The target was phosphatidylglycerol/phosphatidylinositol transfer protein.

Target sequence: MKLLAPLLALAGLHIASAQQLSIKSPRPGTVVHRNTPTAMTVQTENNGTVQEVSVVLSILPCPDGSCPNAGEDLGTILSVGPFQPVGQPPEQTFNITVPDSFPVGYAELVATHFVLRGDKHAPFLQIAGEIVIVV

Starting binder sequence: SKEVALSIVNFIKMNNMPPDTDQLEVLKDYLLSEGVDASKYTDISKYSKEEKQELFDYLADEVLELNQ

Predicted complex (target, then binder):
């Protein structure tokens, strides 16, 4: 009977760790034109008590088609600011512009989301990345 | 450029993803710049999903042949 409580706590931890950040738009493999305002939609699924703090949007070149792991390097910063998602599931659309100096070819769009979770306001990072093709 | 065109072809094929208008326009423009007459493919945004797939199959084969 009491041994079941530890298993439920472990299962609860798995559910909490499944809270995810995603880049809804542009979809993977989308052509992104340099020096052109481009809509980027970031979606989150947070259960429980959270306090939204910020999101950083960035882009990394992928030389020879080899993309760095998201979160190892932010690359070129496209946007820094508050994250104020709305709707179900919560999402926010940003306008970003990839600079003319950015190399063409494979690139990785990265969203870095800072949020406070739970009654203790524990800091938590969620990172999402997806491949686009810069022109 | 060659690098961009190959990136689009390889991404779509490796991920089995439906091609979109911007991807097809980039492939078309690359092929035109290389002397392949793809000028007849106009108003691609109005193509159905199936028509875009058929166009991609053709354009991708041309890109790959050009760069062998």

All structures and binding effects here are model predictions, and experiments might show something different.

D22M+Q23W was predicted to weaken binding greatly. In the binder's second helix, D22 had rested against target V31, and Q23 had hydrogen-bonded to the backbone of target G29. The variant could not be placed reliably on the target, and neither change could be blamed separately.

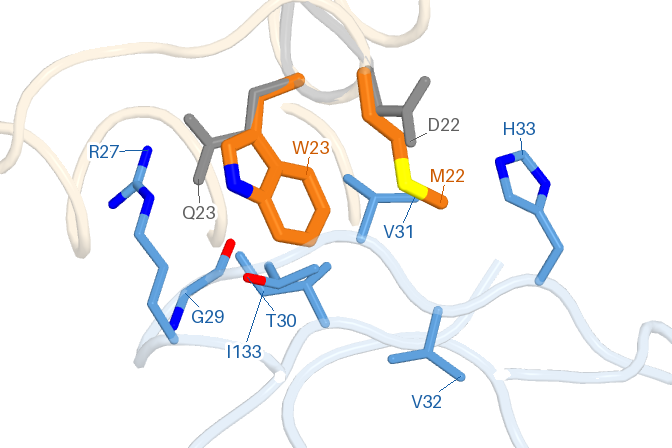
D22M+Q23W laid onto the earlier pose near target G29 and V31, with old side chains gray, new ones orange and target residues blue. Throughout, dashed lines are the polar contacts of just the one model drawn; a bond that most other predictions lack is treated as absent in the text.

M17Q was predicted to strengthen binding. This binder loop residue traded packing against target P28 for a hydrogen bond to target R27. A polar amide may suit the arginine's surroundings better than methionine, though the bond itself need not explain the gain. This became the best design so far.

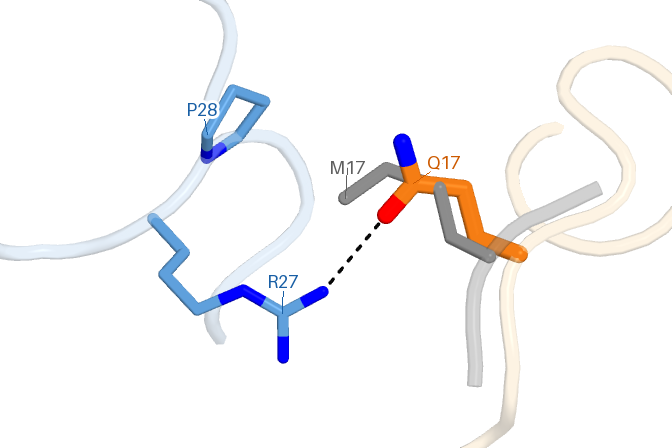
M17Q beside target R27 and P28.

S7M was expected to leave binding about the same. In the first helix, methionine kept serine's packing and backbone hydrogen bond with target Y106 and also reached target G105. Binder Q23 gained a hydrogen bond to target R27, while binder F11 lost its backbone bond to target Y106. These effects may have cancelled, and the change was set aside.

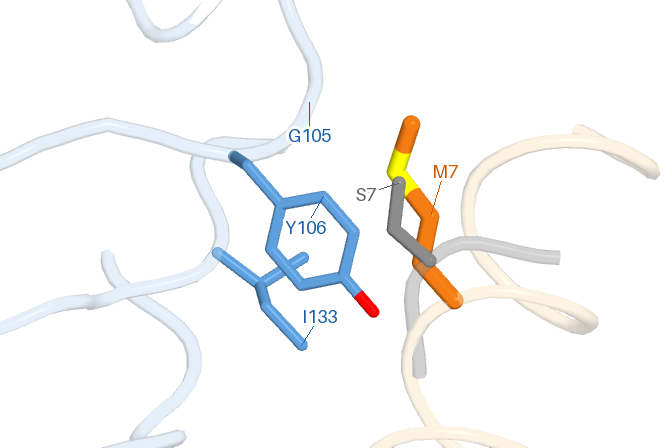
S7M beside target G105, Y106 and I133.

Q23S was expected to give a much weaker binder. No dependable pose emerged, but serine may be too short to reach the backbone of target G29 as glutamine had. Binder Q23 stayed.

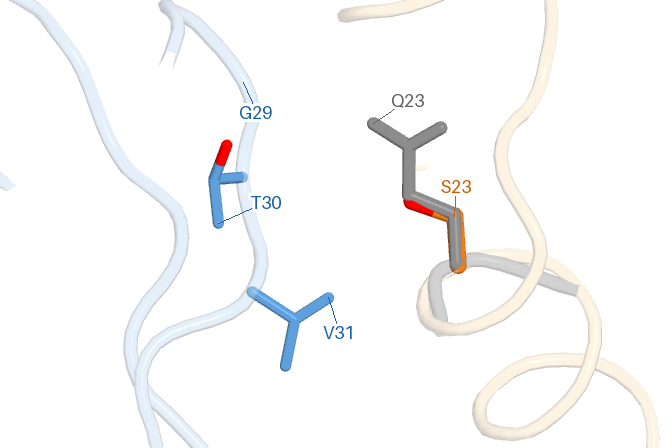
Q23S laid onto the earlier pose near target G29, T30 and V31.

S7H+F11M was predicted to weaken binding sharply and was discarded. Both original residues had contacted target Y106, and binder F11 had also lain against target P28, G29 and I131. Losing that aromatic ring or adding a bulky histidine could have been responsible, but the variant's placement was uncertain.

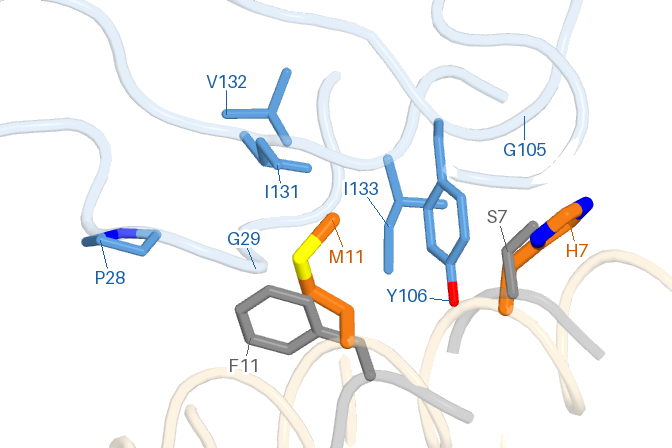
S7H+F11M near target P28, G29, Y106 and I131.

With V4W, the design was expected to be a far weaker binder, so valine stayed. From the first helix, it had nestled against target V104 and V135. Tryptophan is also hydrophobic but may be too large there, although no reliable pose confirmed a clash.

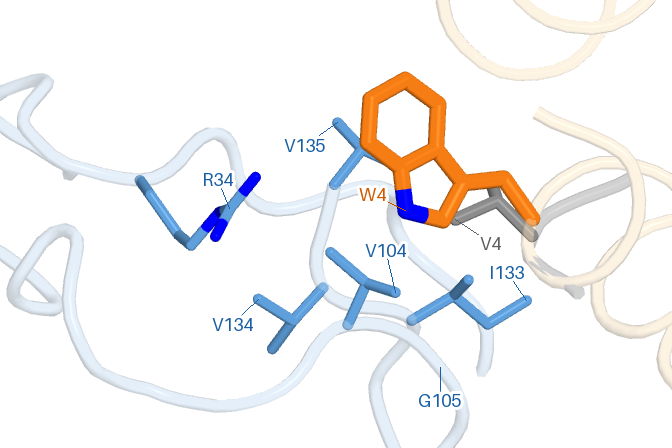
V4W near target V104 and V135.

S1D was predicted to make little difference to binding and was not kept. The binder's first residue only grazed target V104 as either serine or aspartate, so the added charge had no evident partner.

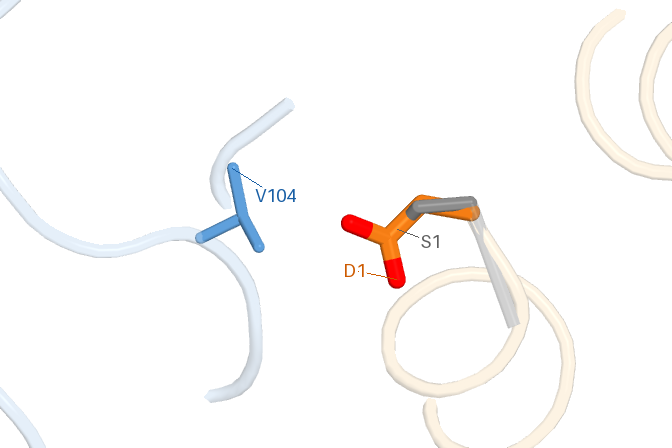
S1D beside target V104.

D22S was predicted to weaken binding greatly and was dropped. In the best design so far, binder D22 only brushed target V31, and the variant had no trustworthy pose. So slight a contact did not explain so large a loss.

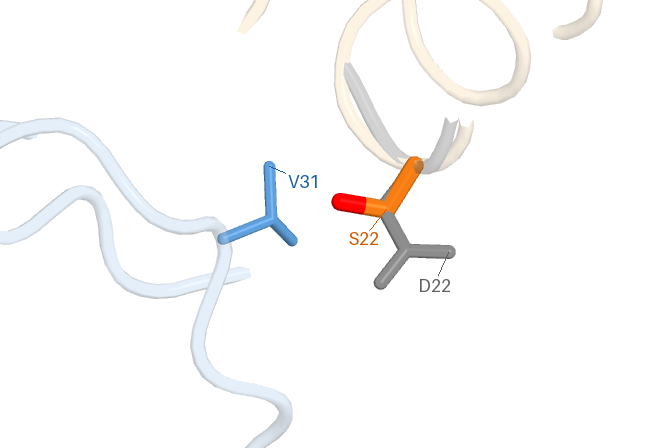
D22S laid onto the earlier pose near target V31.

S1V+V4L was expected to give a much weaker binder and was rejected. Binder S1 had hardly met target V104, whereas binder V4 had sat against target V104 and V135. Leucine may have crowded that spot, but the pose was unresolved and the two changes were not separated.

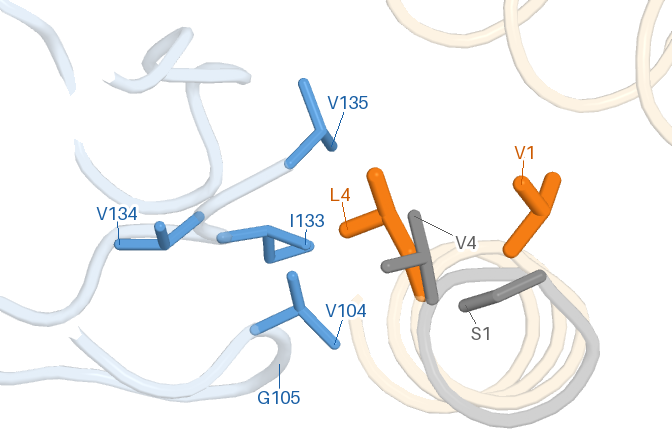
S1V+V4L laid onto the earlier pose near target V104 and V135.

Q17D left predicted binding about level. The loop residue lost its hydrogen bond to target R27 and just skimmed target P28, while binder D22 settled against target V31. Despite its negative charge, the new aspartate formed no salt bridge with the arginine. Glutamine stayed.

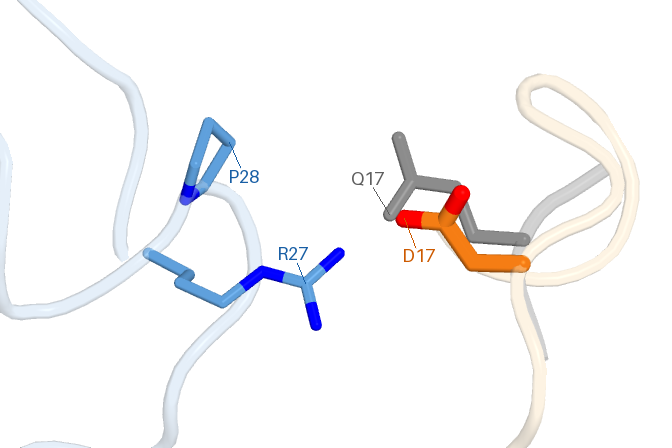
Q17D beside target R27 and P28.

E3F was predicted to weaken binding severely and was not kept. In the first helix, binder E3 had made only glancing contact with target V104 and G105. Swapping its charge for an aromatic ring left no reliable pose, for reasons those contacts did not reveal.

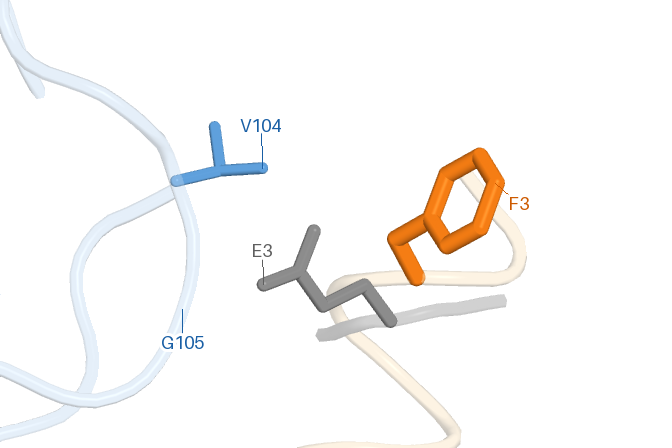
E3F near target V104 and G105.

S7M+N67D was expected to bind about as well as the best design so far. Methionine kept the contacts with target Y106 and added packing against target G105 and I133, but binder F11 again lost its backbone hydrogen bond. Position 67, in the binder's third helix, had no lasting target contact before or after. Neither change was adopted.

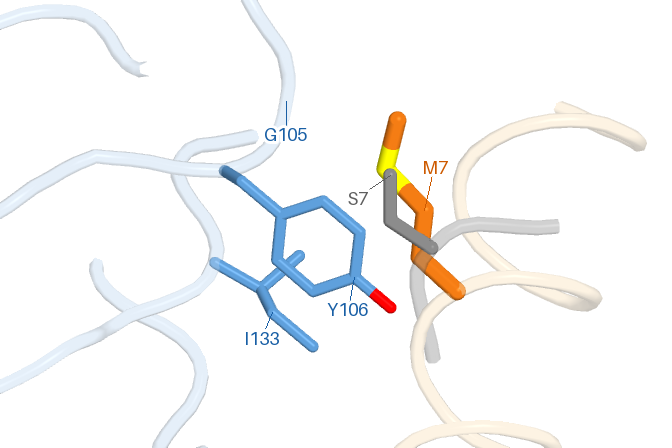
S7M beside target G105, Y106 and I133.

N10K was expected to make a far weaker binder and was discarded. Asparagine, in the first helix, had only lightly touched target Y106, and the variant could not be positioned with confidence. Lysine's length or positive charge may have been unwelcome, but the contacts offered no clear cause.

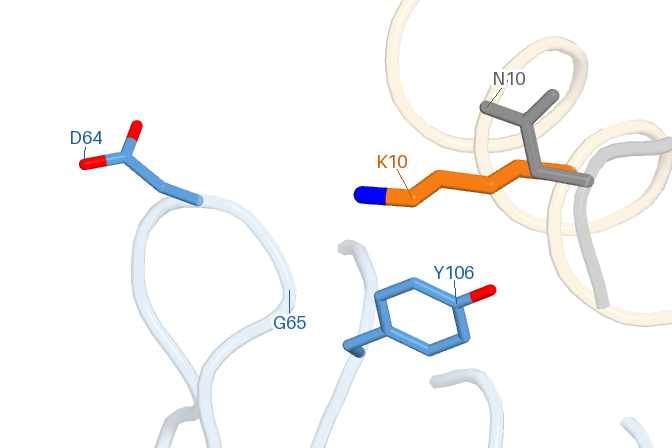
N10K near target D64, G65 and Y106.

Q17V was predicted to leave binding essentially unchanged. Valine gave up the hydrogen bond to target R27 and made no steady contact of its own, suggesting that the bond was dispensable in this design. Glutamine was retained.

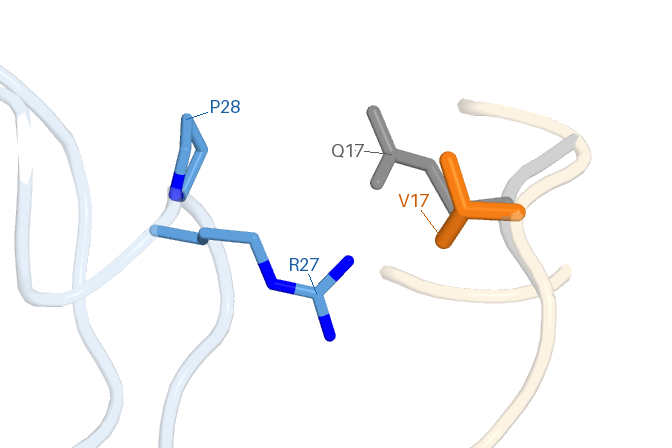
Q17V beside target R27 and P28.

P18E was predicted to strengthen binding. In the best design so far, this loop proline had no persistent target contact. Glutamate made a backbone hydrogen bond to target R27, and binder Q23 gained a hydrogen bond to the same arginine. Removing proline's rigid ring may have let the loop adjust, perhaps helped by the negative charge. P18E was carried forward with M17Q.

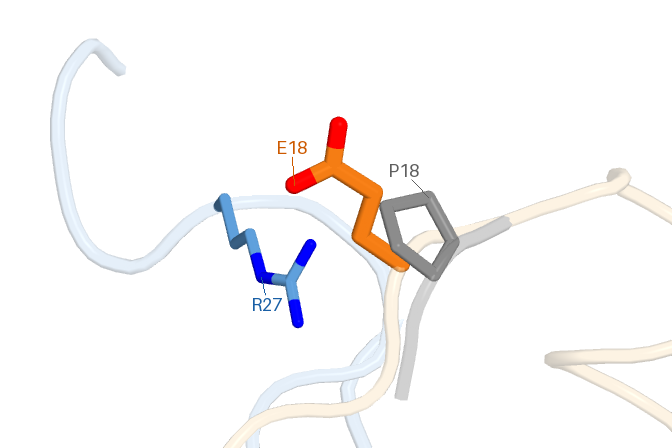
P18E beside target R27.

S7M+N10D was expected to give a stronger binder, and both changes were kept. Methionine preserved the contacts with target Y106 and lay against target G105 instead of I133, while aspartate, like asparagine, merely brushed target Y106. Binder V4 lost its packing with target V104, and binder F11 lost its packing and backbone bond with target Y106. These contacts did not explain the gain. S7M alone had been neutral in an earlier design, but N10D was never isolated, so neither could take sole credit.

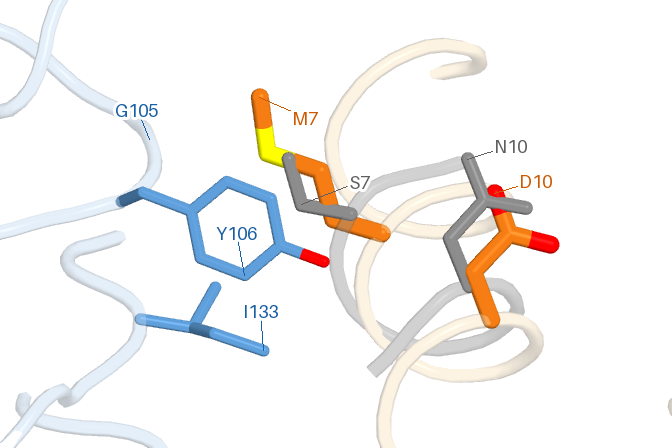
S7M+N10D near target G105, Y106 and I133.

Q17V, made on this updated design, was predicted to weaken binding greatly and was rejected. Binder Q17 now lay against target R27 and hydrogen-bonded to the backbone of target P28, and valine did neither. Binder E18 also lost its backbone bond to target R27, and binder D20 lost its packing and salt bridge there. Glutamine had apparently come to support the whole loop, which would explain why a once harmless change had become costly.

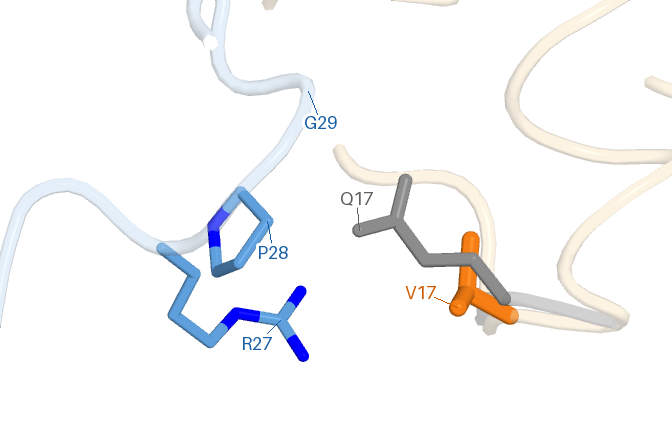
Q17V near target R27, P28 and G29.

D22G was predicted to strengthen binding and was kept. Aspartate had grazed target V31 and H33, and glycine grazed only V31. The contacts did not account for the gain, and glycine usually destabilizes helices. Since serine had fared badly here in an earlier design, a simple preference for small residues could not be assumed.

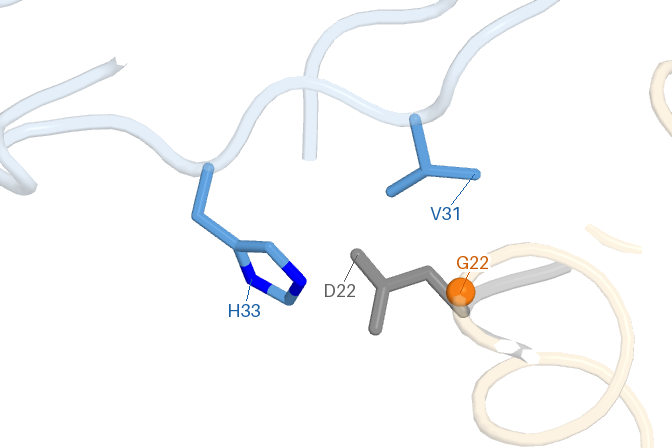
D22G beside target V31 and H33.

The best design overall carried S7M+N10D+M17Q+P18E+D22G and was expected to be a far stronger binder than the starting design, with a confidently modelled interface.

Final binder sequence: SKEVALMIVDFIKMNNQEPDTGQLEVLKDYLLSEGVDASKYTDISKYSKEEKQELFDYLADEVLELNQ

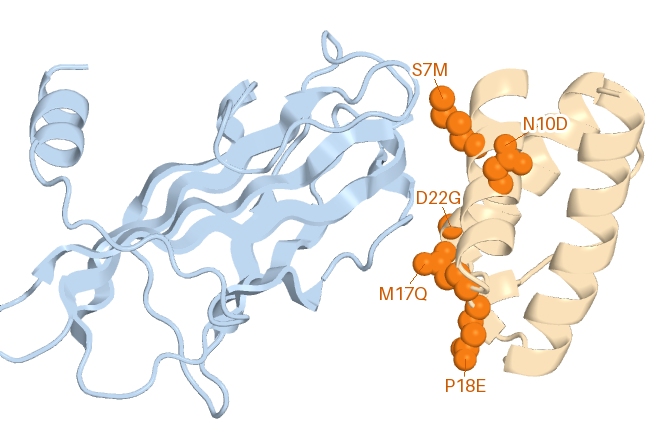
The whole final complex, with the target pale blue, the binder pale orange and side chains that differ from the start as orange spheres.

For this target, the predictions favored hydrophobic packing alongside a polar network around target R27. The binder's first helix supplied most of the packing: compact V4 against target V135, M7 against target G105 and Y106, I8 against target V31, and aromatic F11 across target P28, G29 and I131. Binder V26 also covered target V31. Methionine at binder position 7 was favored when paired with aspartate at 10.

In the polar network, the predictions favored glutamine at binder positions 17 and 23, each contacting target R27 and hydrogen-bonding to nearby target backbone. Binder E18 added a backbone bond to that arginine, and binder D20 a salt bridge. Glycine was favored at binder position 22, without a clear reason.

The binder changes to avoid, by these predictions, were tryptophan at 4, phenylalanine at 3, lysine at 10, serine at 22 or 23, and valine at 17 once the network around target R27 had formed.